Client: I have a 93-residue minibinder designed against uS2, a protein of the bacterial small ribosomal subunit.

The target is: MANYGEISLKALLEAGVHFGHQTRRWNPKMKKFIFTVRNDIYIIDLQKTVRQIKRAAKFVHSLSVKGGKILMVSTKKQAQEIVEAEARRGGMFYVNQRWLGGMLTNFTTMSKRIRHLKSLQEMEQSGVLATYPKKEASKMMKEKVRLEKYLGGIADLKELPDAMYVIDPRREHIAVTEARKLGIPIIGIVDTNCDPDDADIVIPGNDDAIRAIKLITGYLVDAMEQGLQERAMLSAQAEKEKSAAETEAREKGQFGNRTDEQMMEAAAETEEEGAAE

The starting design is: GEEEEKRRKAKRMLELAKQAYKIVLEAVKDDPEKRKEVKEDRKTFLKEFKEALAEGDLEKMRKAAASFMYYLSEVATDYYGTLLEILLDIEFA

A model of the two together, with the target as the first chain:
Amino acid sequence: MANYGEISLKALLEAGVHFGHQTRRWNPKMKKFIFTVRNDIYIIDLQKTVRQIKRAAKFVHSLSVKGGKILMVSTKKQAQEIVEAEARRGGMFYVNQRWLGGMLTNFTTMSKRIRHLKSLQEMEQSGVLATYPKKEASKMMKEKVRLEKYLGGIADLKELPDAMYVIDPRREHIAVTEARKLGIPIIGIVDTNCDPDDADIVIPGNDDAIRAIKLITGYLVDAMEQGLQERAMLSAQAEKEKSAAETEAREKGQFGNRTDEQMMEAAAETEEEGAAE
Amino acid sequence: GEEEEKRRKAKRMLELAKQAYKIVLEAVKDDPEKRKEVKEDRKTFLKEFKEALAEGDLEKMRKAAASFMYYLSEVATDYYGTLLEILLDIEFA
């Protein structure tokens, strides 16, 4: 029932989330998300948008509690800065400059390029890059800048992401295709000209307005942050329970020779309380 | 002319907002605190709208009416469809 703050119908209306694309460019599968037509523009039913945003927030919150990794994707100019800023705020990953074919489906090769980028960054930070001949150092710096541009948002991604968030799946169709091939769940802002089958959780909404993109993306990242907070709380509780079990094991060991097996059994036997140390 | 068209649009926006206000006031008839809040928001809207009308600023009039409608739509979510139709009539007036 509780969510990550209230998602306001008023805020969605103010941000223009209900304004879709012109009628001539619609995907008929979006009919179920359309409220009406006005001046040859489809009007999106924001009650359905609210439901889908809450569903998406619940999913990303749950994933964040488990330590899951989310890749946020948009190459639209009006979304590039939002996606980068919000992914960083949520401790997640992004691709906002250009989707390079194989970023997911050939992740082994991408991992090698990411390691190369990290090597170049370390060489720069340590001063080692400056010890190379000027021509070589210049070439390495150009490569670093290029790799940072395209791979910077996934530099810390060690394995395939557990979900993908995409703005405008039609524009990002290569990324969507790769995620689908790999069985990676897709959450999407899907405007009236997009195929809703390109996302597993469809958020029907305006994919062109900066305010609309920021509102929806920001709400989902709020959910991710709350999931990370819950993860931290669960880790702290588990540590308290471990400490209590260890204290109980020491008390039992006073009556005899200790054995590692007895201590492990006592530590695992009960998780009834989180005793303070 | 231009002045008469602005007055016609202003009158339409006010009538549409009044229709929405009546719907929402009935929807919250059993909640005195919410009824008071809705009445206060209407007073604010009417003040802003009157100022915009005096300036002859049609876009400012539309923004004031739309802002009131955004609030009303949130208050009475069970009437979302009806309120959205009214809001769209205001936005495209």

How does it sit on the target?

Consultant: All the structures and binding outcomes here are computed, not measured. The binder uses its third and fourth helices. On helix 3, Tyr70 rests against the target's helical Lys10, Leu13 and Glu14, and Glu74 hydrogen-bonds to target Ser8. In the connecting loop, Thr77 makes a backbone hydrogen bond to target Gln47.

On helix 4, Tyr80 lies against target Leu9 and Gln47 and bonds to the backbone of Leu46. Binder Leu84, Glu85 and Leu88 gather around Phe35 on a target strand, with Leu88 also reaching Arg38 and Ile43. Binder Leu87 meets target Leu13, and Phe92 covers target Phe19, Arg38 and Asn39. The binder's Glu85 and Asp89 form salt bridges with that arginine.

Client: In the first trial, does S73I weaken or strengthen the association?

Consultant: It greatly strengthens the predicted association and gives us the current lead. Ser73, on helix 3, only grazes target Leu9 and Leu13, whereas isoleucine settles against Leu13. A larger, nonpolar side chain probably suits this hydrophobic spot better than a small hydroxyl. Binder Tyr80 also gains a hydrogen bond to target Asp45.

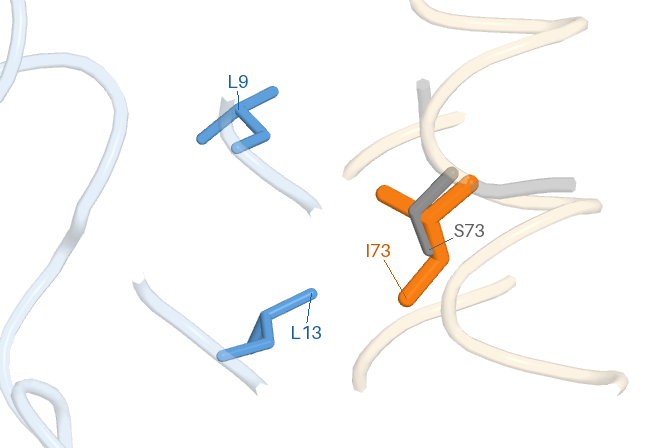
S73I is shown beside target Leu9 and Leu13, with the old side chain in gray, the new one in orange and target residues in blue. Dashes in these pictures mark polar contacts in a single prediction; the discussion ignores those that don't recur across predictions.

Client: Do L88M and F92L together make a better or a worse binder?

Consultant: A far worse one, by prediction. In the current lead, these helix 4 residues cover target Phe19, Phe35, Arg38, Asn39 and Ile43. The variant cannot be placed reliably, so its contacts are unknown. Both replacements are hydrophobic, which suggests that shape matters too, but neither can be blamed alone.

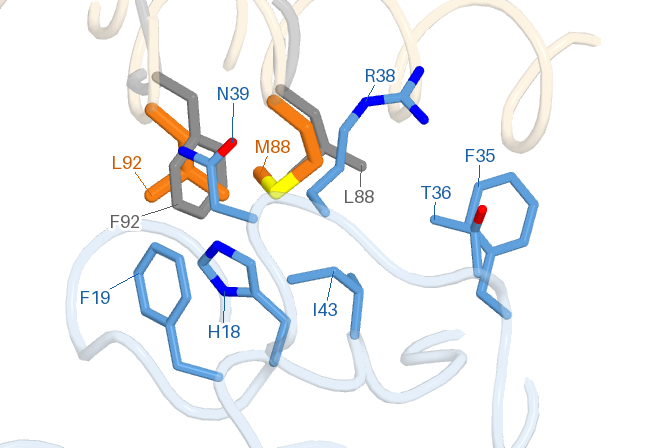
L88M and F92L are shown with target residues including Phe19, Phe35, Arg38 and Ile43.

Client: Would you expect Y70N to bind less well than the current lead?

Consultant: Yes, weaker binding is expected. Asparagine on helix 3 still meets target Leu13 and Glu14 but loses the tyrosine's contact with Lys10. It is probably too short and polar to replace a ring lying along the lysine's hydrocarbon stem.

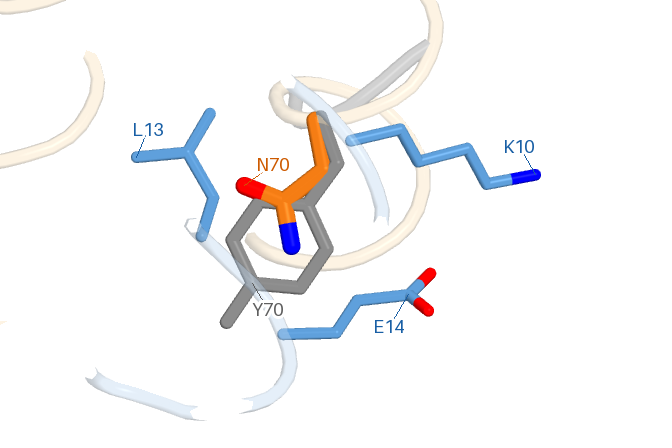
Y70N is shown with target Lys10, Leu13 and Glu14.

Client: Is binding worse or better with Y80F?

Consultant: Worse, in the model. The ring on helix 4 stays against target Leu9 and Gln47, but without the hydroxyl, the hydrogen bonds to target Asp45 and the Leu46 backbone disappear. Farther along, binder Glu91 loses a hydrogen bond to target His18, and Phe92 loses contact with target Ile43. The hydroxyl may help seat the whole helix.

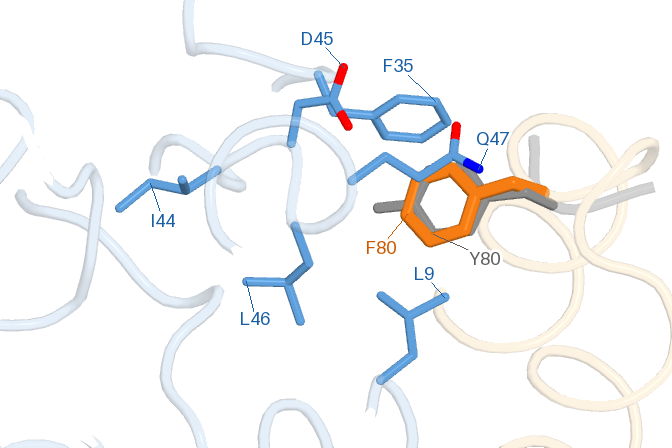
Y80F is shown with target residues including Leu9, Asp45, Leu46 and Gln47.

Client: Does combining E74N and G81F weaken or strengthen the association?

Consultant: It is predicted to weaken it sharply. In the current lead, Glu74 on helix 3 lies against target Lys10 and bonds to its backbone, while Gly81 on helix 4 just brushes target Phe35. One substitution shortens a side chain and removes its charge, and the other adds bulk. With no dependable structure for the variant, I cannot say which matters.

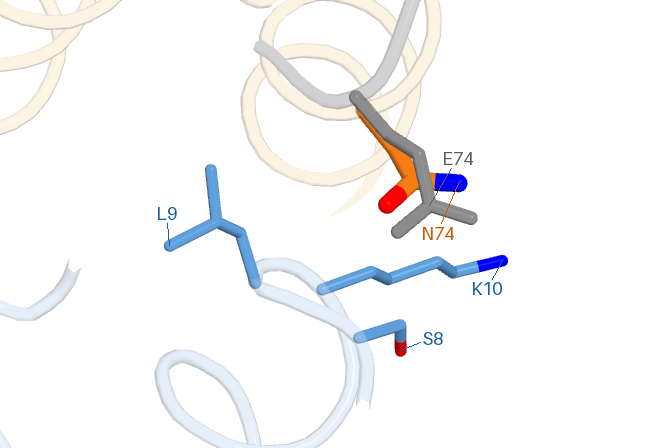
E74N is shown with target Ser8, Leu9 and Lys10.

Client: Does L88N make this a better or a worse binder?

Consultant: A much worse one, as computed. Leu88 nestles among target Phe35, Arg38 and Ile43, and with asparagine no convincing arrangement emerges. A polar amide is probably costly to bury against an aromatic ring, an aliphatic side chain and the arginine's stem.

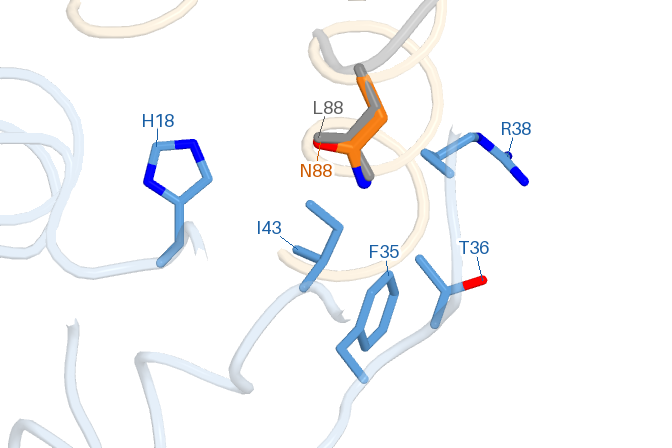
L88N is shown with target residues including Phe35, Arg38 and Ile43.

Client: Should I anticipate weaker binding from E85Y, E91A and F92W together?

Consultant: Yes, far weaker binding is anticipated. On helix 4, this removes Glu85's salt bridge to target Arg38 and Glu91's hydrogen bond to target His18, and enlarges the ring beside target Phe19. Lost polar contacts or crowding could be responsible, but the variant's placement is too uncertain to tell.

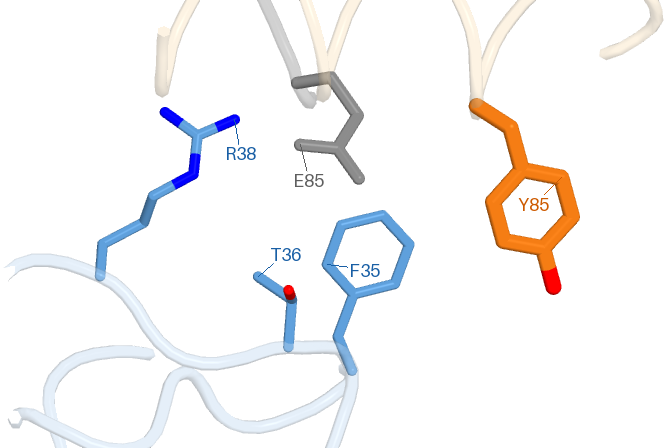
E85Y is shown with target Phe35, Thr36 and Arg38, with the variant laid onto the earlier design's pose.

Client: Is binding worse or better with Y71S and L84M?

Consultant: Better, by prediction, so both join S73I in the current lead. On helix 3, Tyr71 hardly reaches target Lys10, while serine hydrogen-bonds to it. On helix 4, Leu84 contacts target Phe35, while the longer, flexible methionine spans both Phe35 and Leu13. Binder Glu74 gains a bond to the backbone of target Leu9. Either substitution could supply the benefit. Binder Tyr80 loses its bond to target Asp45, so that particular bond appears dispensable.

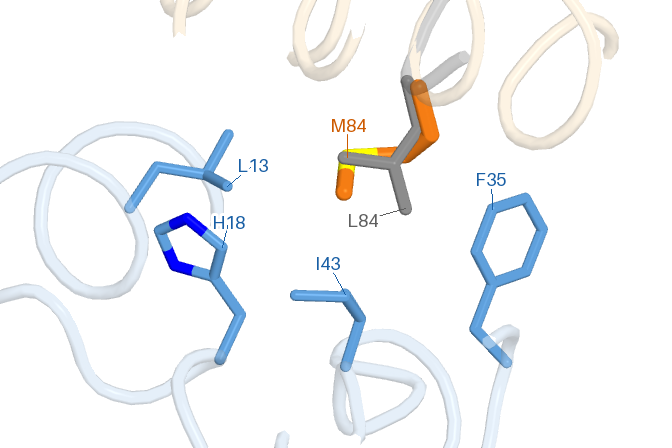
L84M is shown with target Leu13, His18, Phe35 and Ile43.

Client: Do Y70M, E74T and L88I weaken or strengthen the association?

Consultant: They weaken it greatly in the model. Met70 and Ile88 touch the same target residues as their predecessors. Thr74, however, only skims target Lys10, giving up the glutamate's hydrogen bonds to Ser8 and the backbone of Leu9 and Lys10. Binder Glu85 also loses a backbone hydrogen bond to target Arg38. Threonine's short reach is a plausible cause, though this trial does not isolate it.

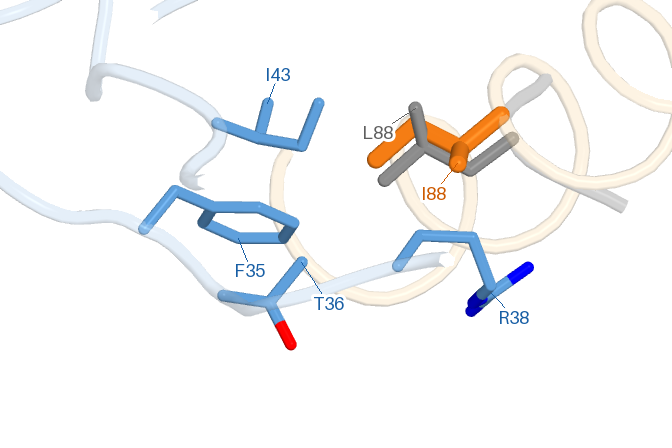
L88I is shown with target Phe35, Thr36, Arg38 and Ile43.

Client: Would you judge L88Y a better or a worse binder?

Consultant: Far worse, according to the prediction. Leucine fits against target Phe35, Arg38 and Ile43, but the tyrosine variant has no trustworthy bound position. The site may lack room for a large, rigid ring with a polar tip.

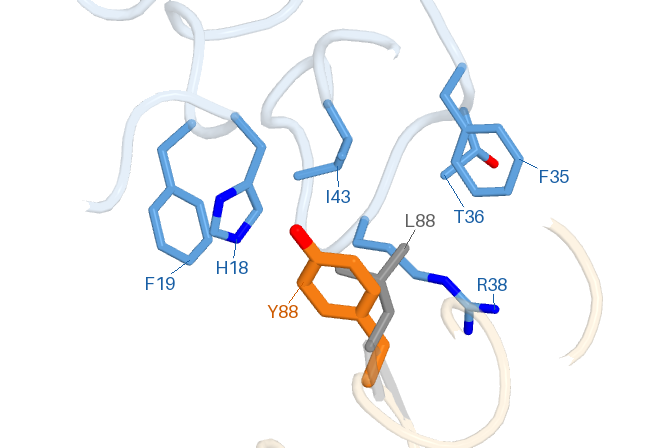
L88Y is shown with target residues including Phe19, Phe35, Arg38 and Ile43.

Client: Would you expect L88G to bind less well than the current lead?

Consultant: Yes, weaker binding is expected. Glycine gives up the leucine's packing against target Phe35 and Ile43 and scarcely meets Arg38, although binder Glu91 gains contact with target Phe19. The setback is smaller than with tyrosine, so a gap here may be easier to tolerate than an ill-fitting side chain.

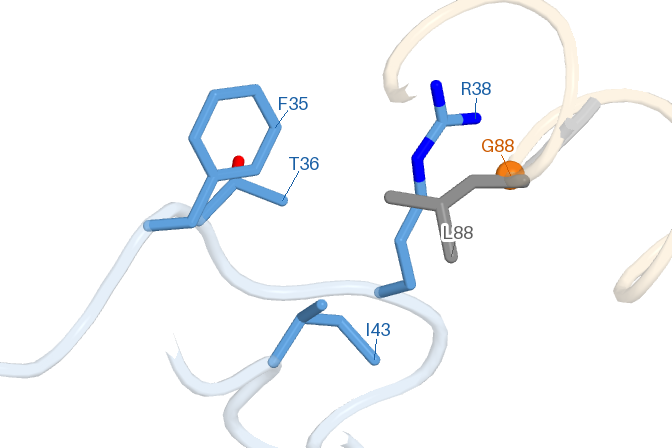
L88G is shown with target Phe35, Thr36, Arg38 and Ile43.

Client: Is binding worse or better with D89N and F92I?

Consultant: Neither; predicted binding is about the same, and the current lead stays. Near the end of helix 4, Asn89 replaces the salt bridge to target Arg38 with a hydrogen bond. Ile92 keeps contact with target Phe19, Arg38 and Asn39 but not Ile43, and binder Glu85 loses its backbone bond to Arg38. In this pairing, at least, neither the charge nor the aromatic ring seems essential.

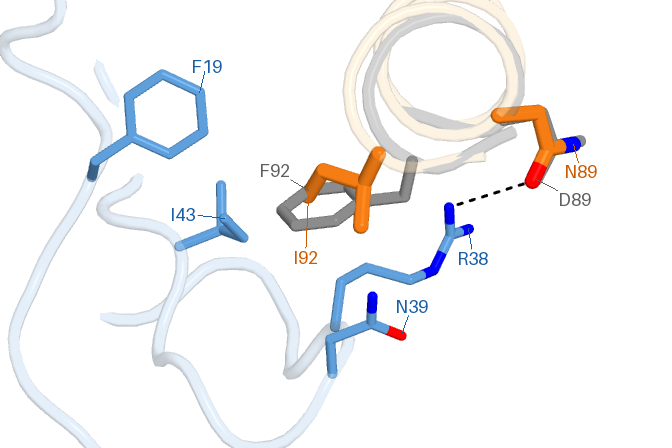
F92I and D89N are shown with target Phe19, Arg38, Asn39 and Ile43.

Client: Does Y70W weaken or strengthen the association?

Consultant: It severely weakens the modelled association. Tryptophan meets target Lys10, Leu13 and Glu14 just as tyrosine does, so the contacts do not explain the result. The bulkier ring may sit less comfortably against the target helix.

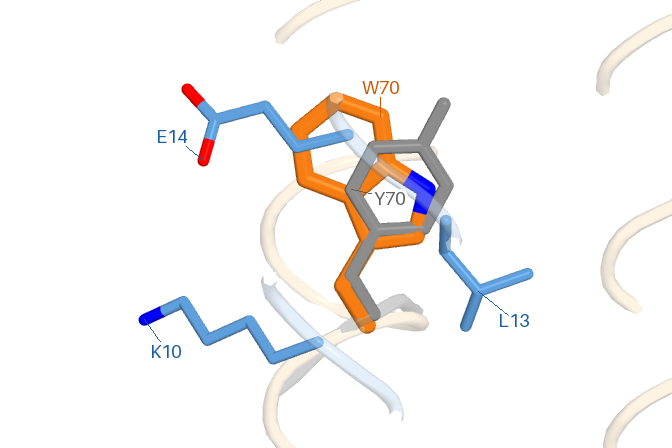
Y70W is shown with target Lys10, Leu13 and Glu14.

Client: Does Y70W combined with L87M and F92W give a better or a worse binder?

Consultant: A far worse one than the current lead, as computed. Trp70 keeps the tyrosine's partners. On helix 4, Met87 presses against target Leu13, which Leu87 only brushes in the lead, while Trp92 retains target Arg38 and Asn39 but loses Phe19 and Ile43. Y70W is very damaging alone, so we learn only that the other substitutions fail to rescue it.

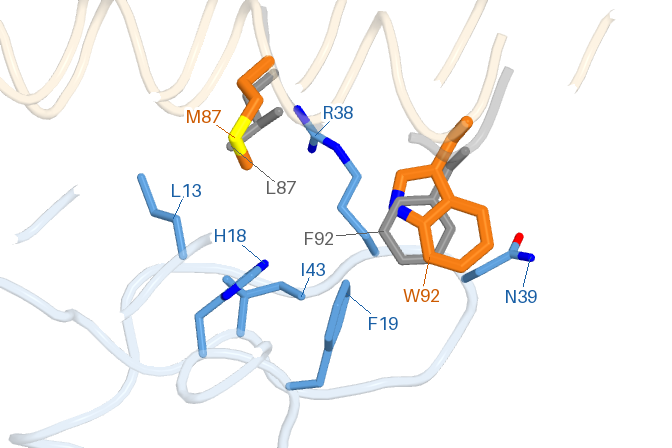
F92W and L87M are shown with target residues including Leu13, Phe19, Arg38 and Asn39.

Client: Is binding worse or better with G1S, G81Y and E85P?

Consultant: Better, by prediction, and all three enter the current lead. Where Gly81 on helix 4 hardly meets target Phe35, tyrosine lies against Phe35, Asp45 and Gln47 and hydrogen-bonds to Asp45. A turn along, Pro85 keeps contact with target Phe35 but gives up the salt bridge and backbone bond to Arg38. Binder Tyr80 trades packing against target Phe35 for Leu46. Position 1, in the binder's terminal loop, makes no lasting contact either way. Filling the space at position 81 plausibly outweighs the losses, but no trial separates these substitutions.

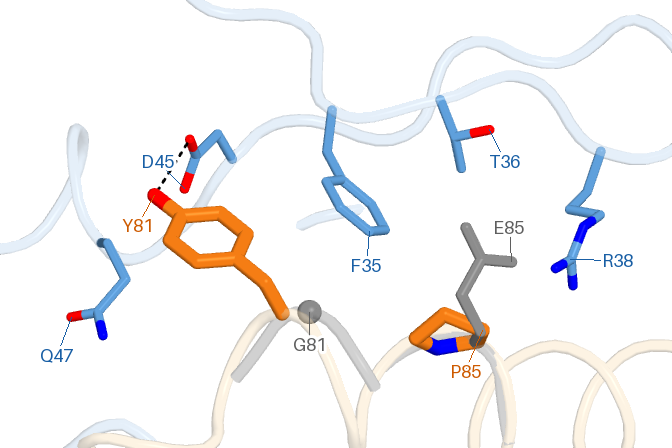
E85P and G81Y are shown with target Phe35, Thr36, Arg38, Asp45 and Gln47.

Client: Which design ranks best overall?

Consultant: The one carrying G1S, Y71S, S73I, G81Y, L84M and E85P. It is predicted to bind far better than the start, and its interface is modelled with confidence.

Its sequence is: SEEEEKRRKAKRMLELAKQAYKIVLEAVKDDPEKRKEVKEDRKTFLKEFKEALAEGDLEKMRKAAASFMYSLIEVATDYYYTLMPILLDIEFA

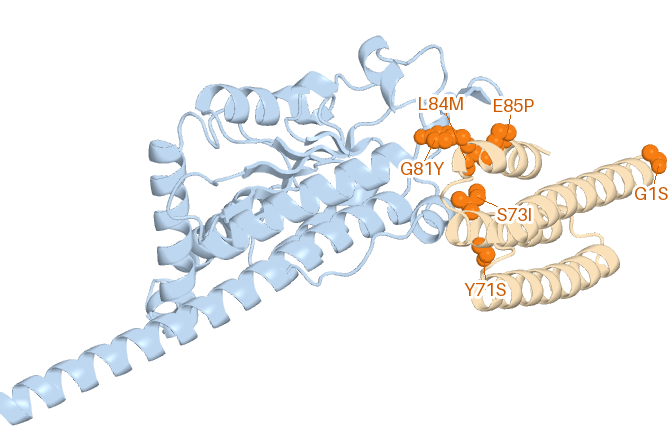
The whole final complex is shown with the target in pale blue, the binder in pale orange and side chains that differ from the start as orange spheres.

Client: What does this target want from a binder?

Consultant: The predictions favor closely fitted hydrophobic side chains over target Leu13, Phe35 and Ile43, bordered by hydrogen bonds. Single substitutions give the clearest evidence. They support isoleucine at binder position 73 against target Leu13, tyrosine at 70 along the same target helix, tyrosine at 80 bonding to the backbone of target Leu46, and leucine at 88 between target Phe35 and Ile43.

Combined substitutions lend softer support to the binder's Ser71 and Glu74 as hydrogen-bond partners around target Lys10, and to its Tyr81, Met84 and Pro85 around target Phe35. Salt bridges to target Arg38 look negotiable, and binder position 92 accepts phenylalanine or, alongside Asn89, isoleucine.

The predictions argue against asparagine or tryptophan at binder position 70, removing the hydroxyl at 80, and asparagine, tyrosine or glycine at 88. Extra bulk appears useful where it reaches uncovered target surface, and costly at 70 and 88, where the side chains already seem to fit.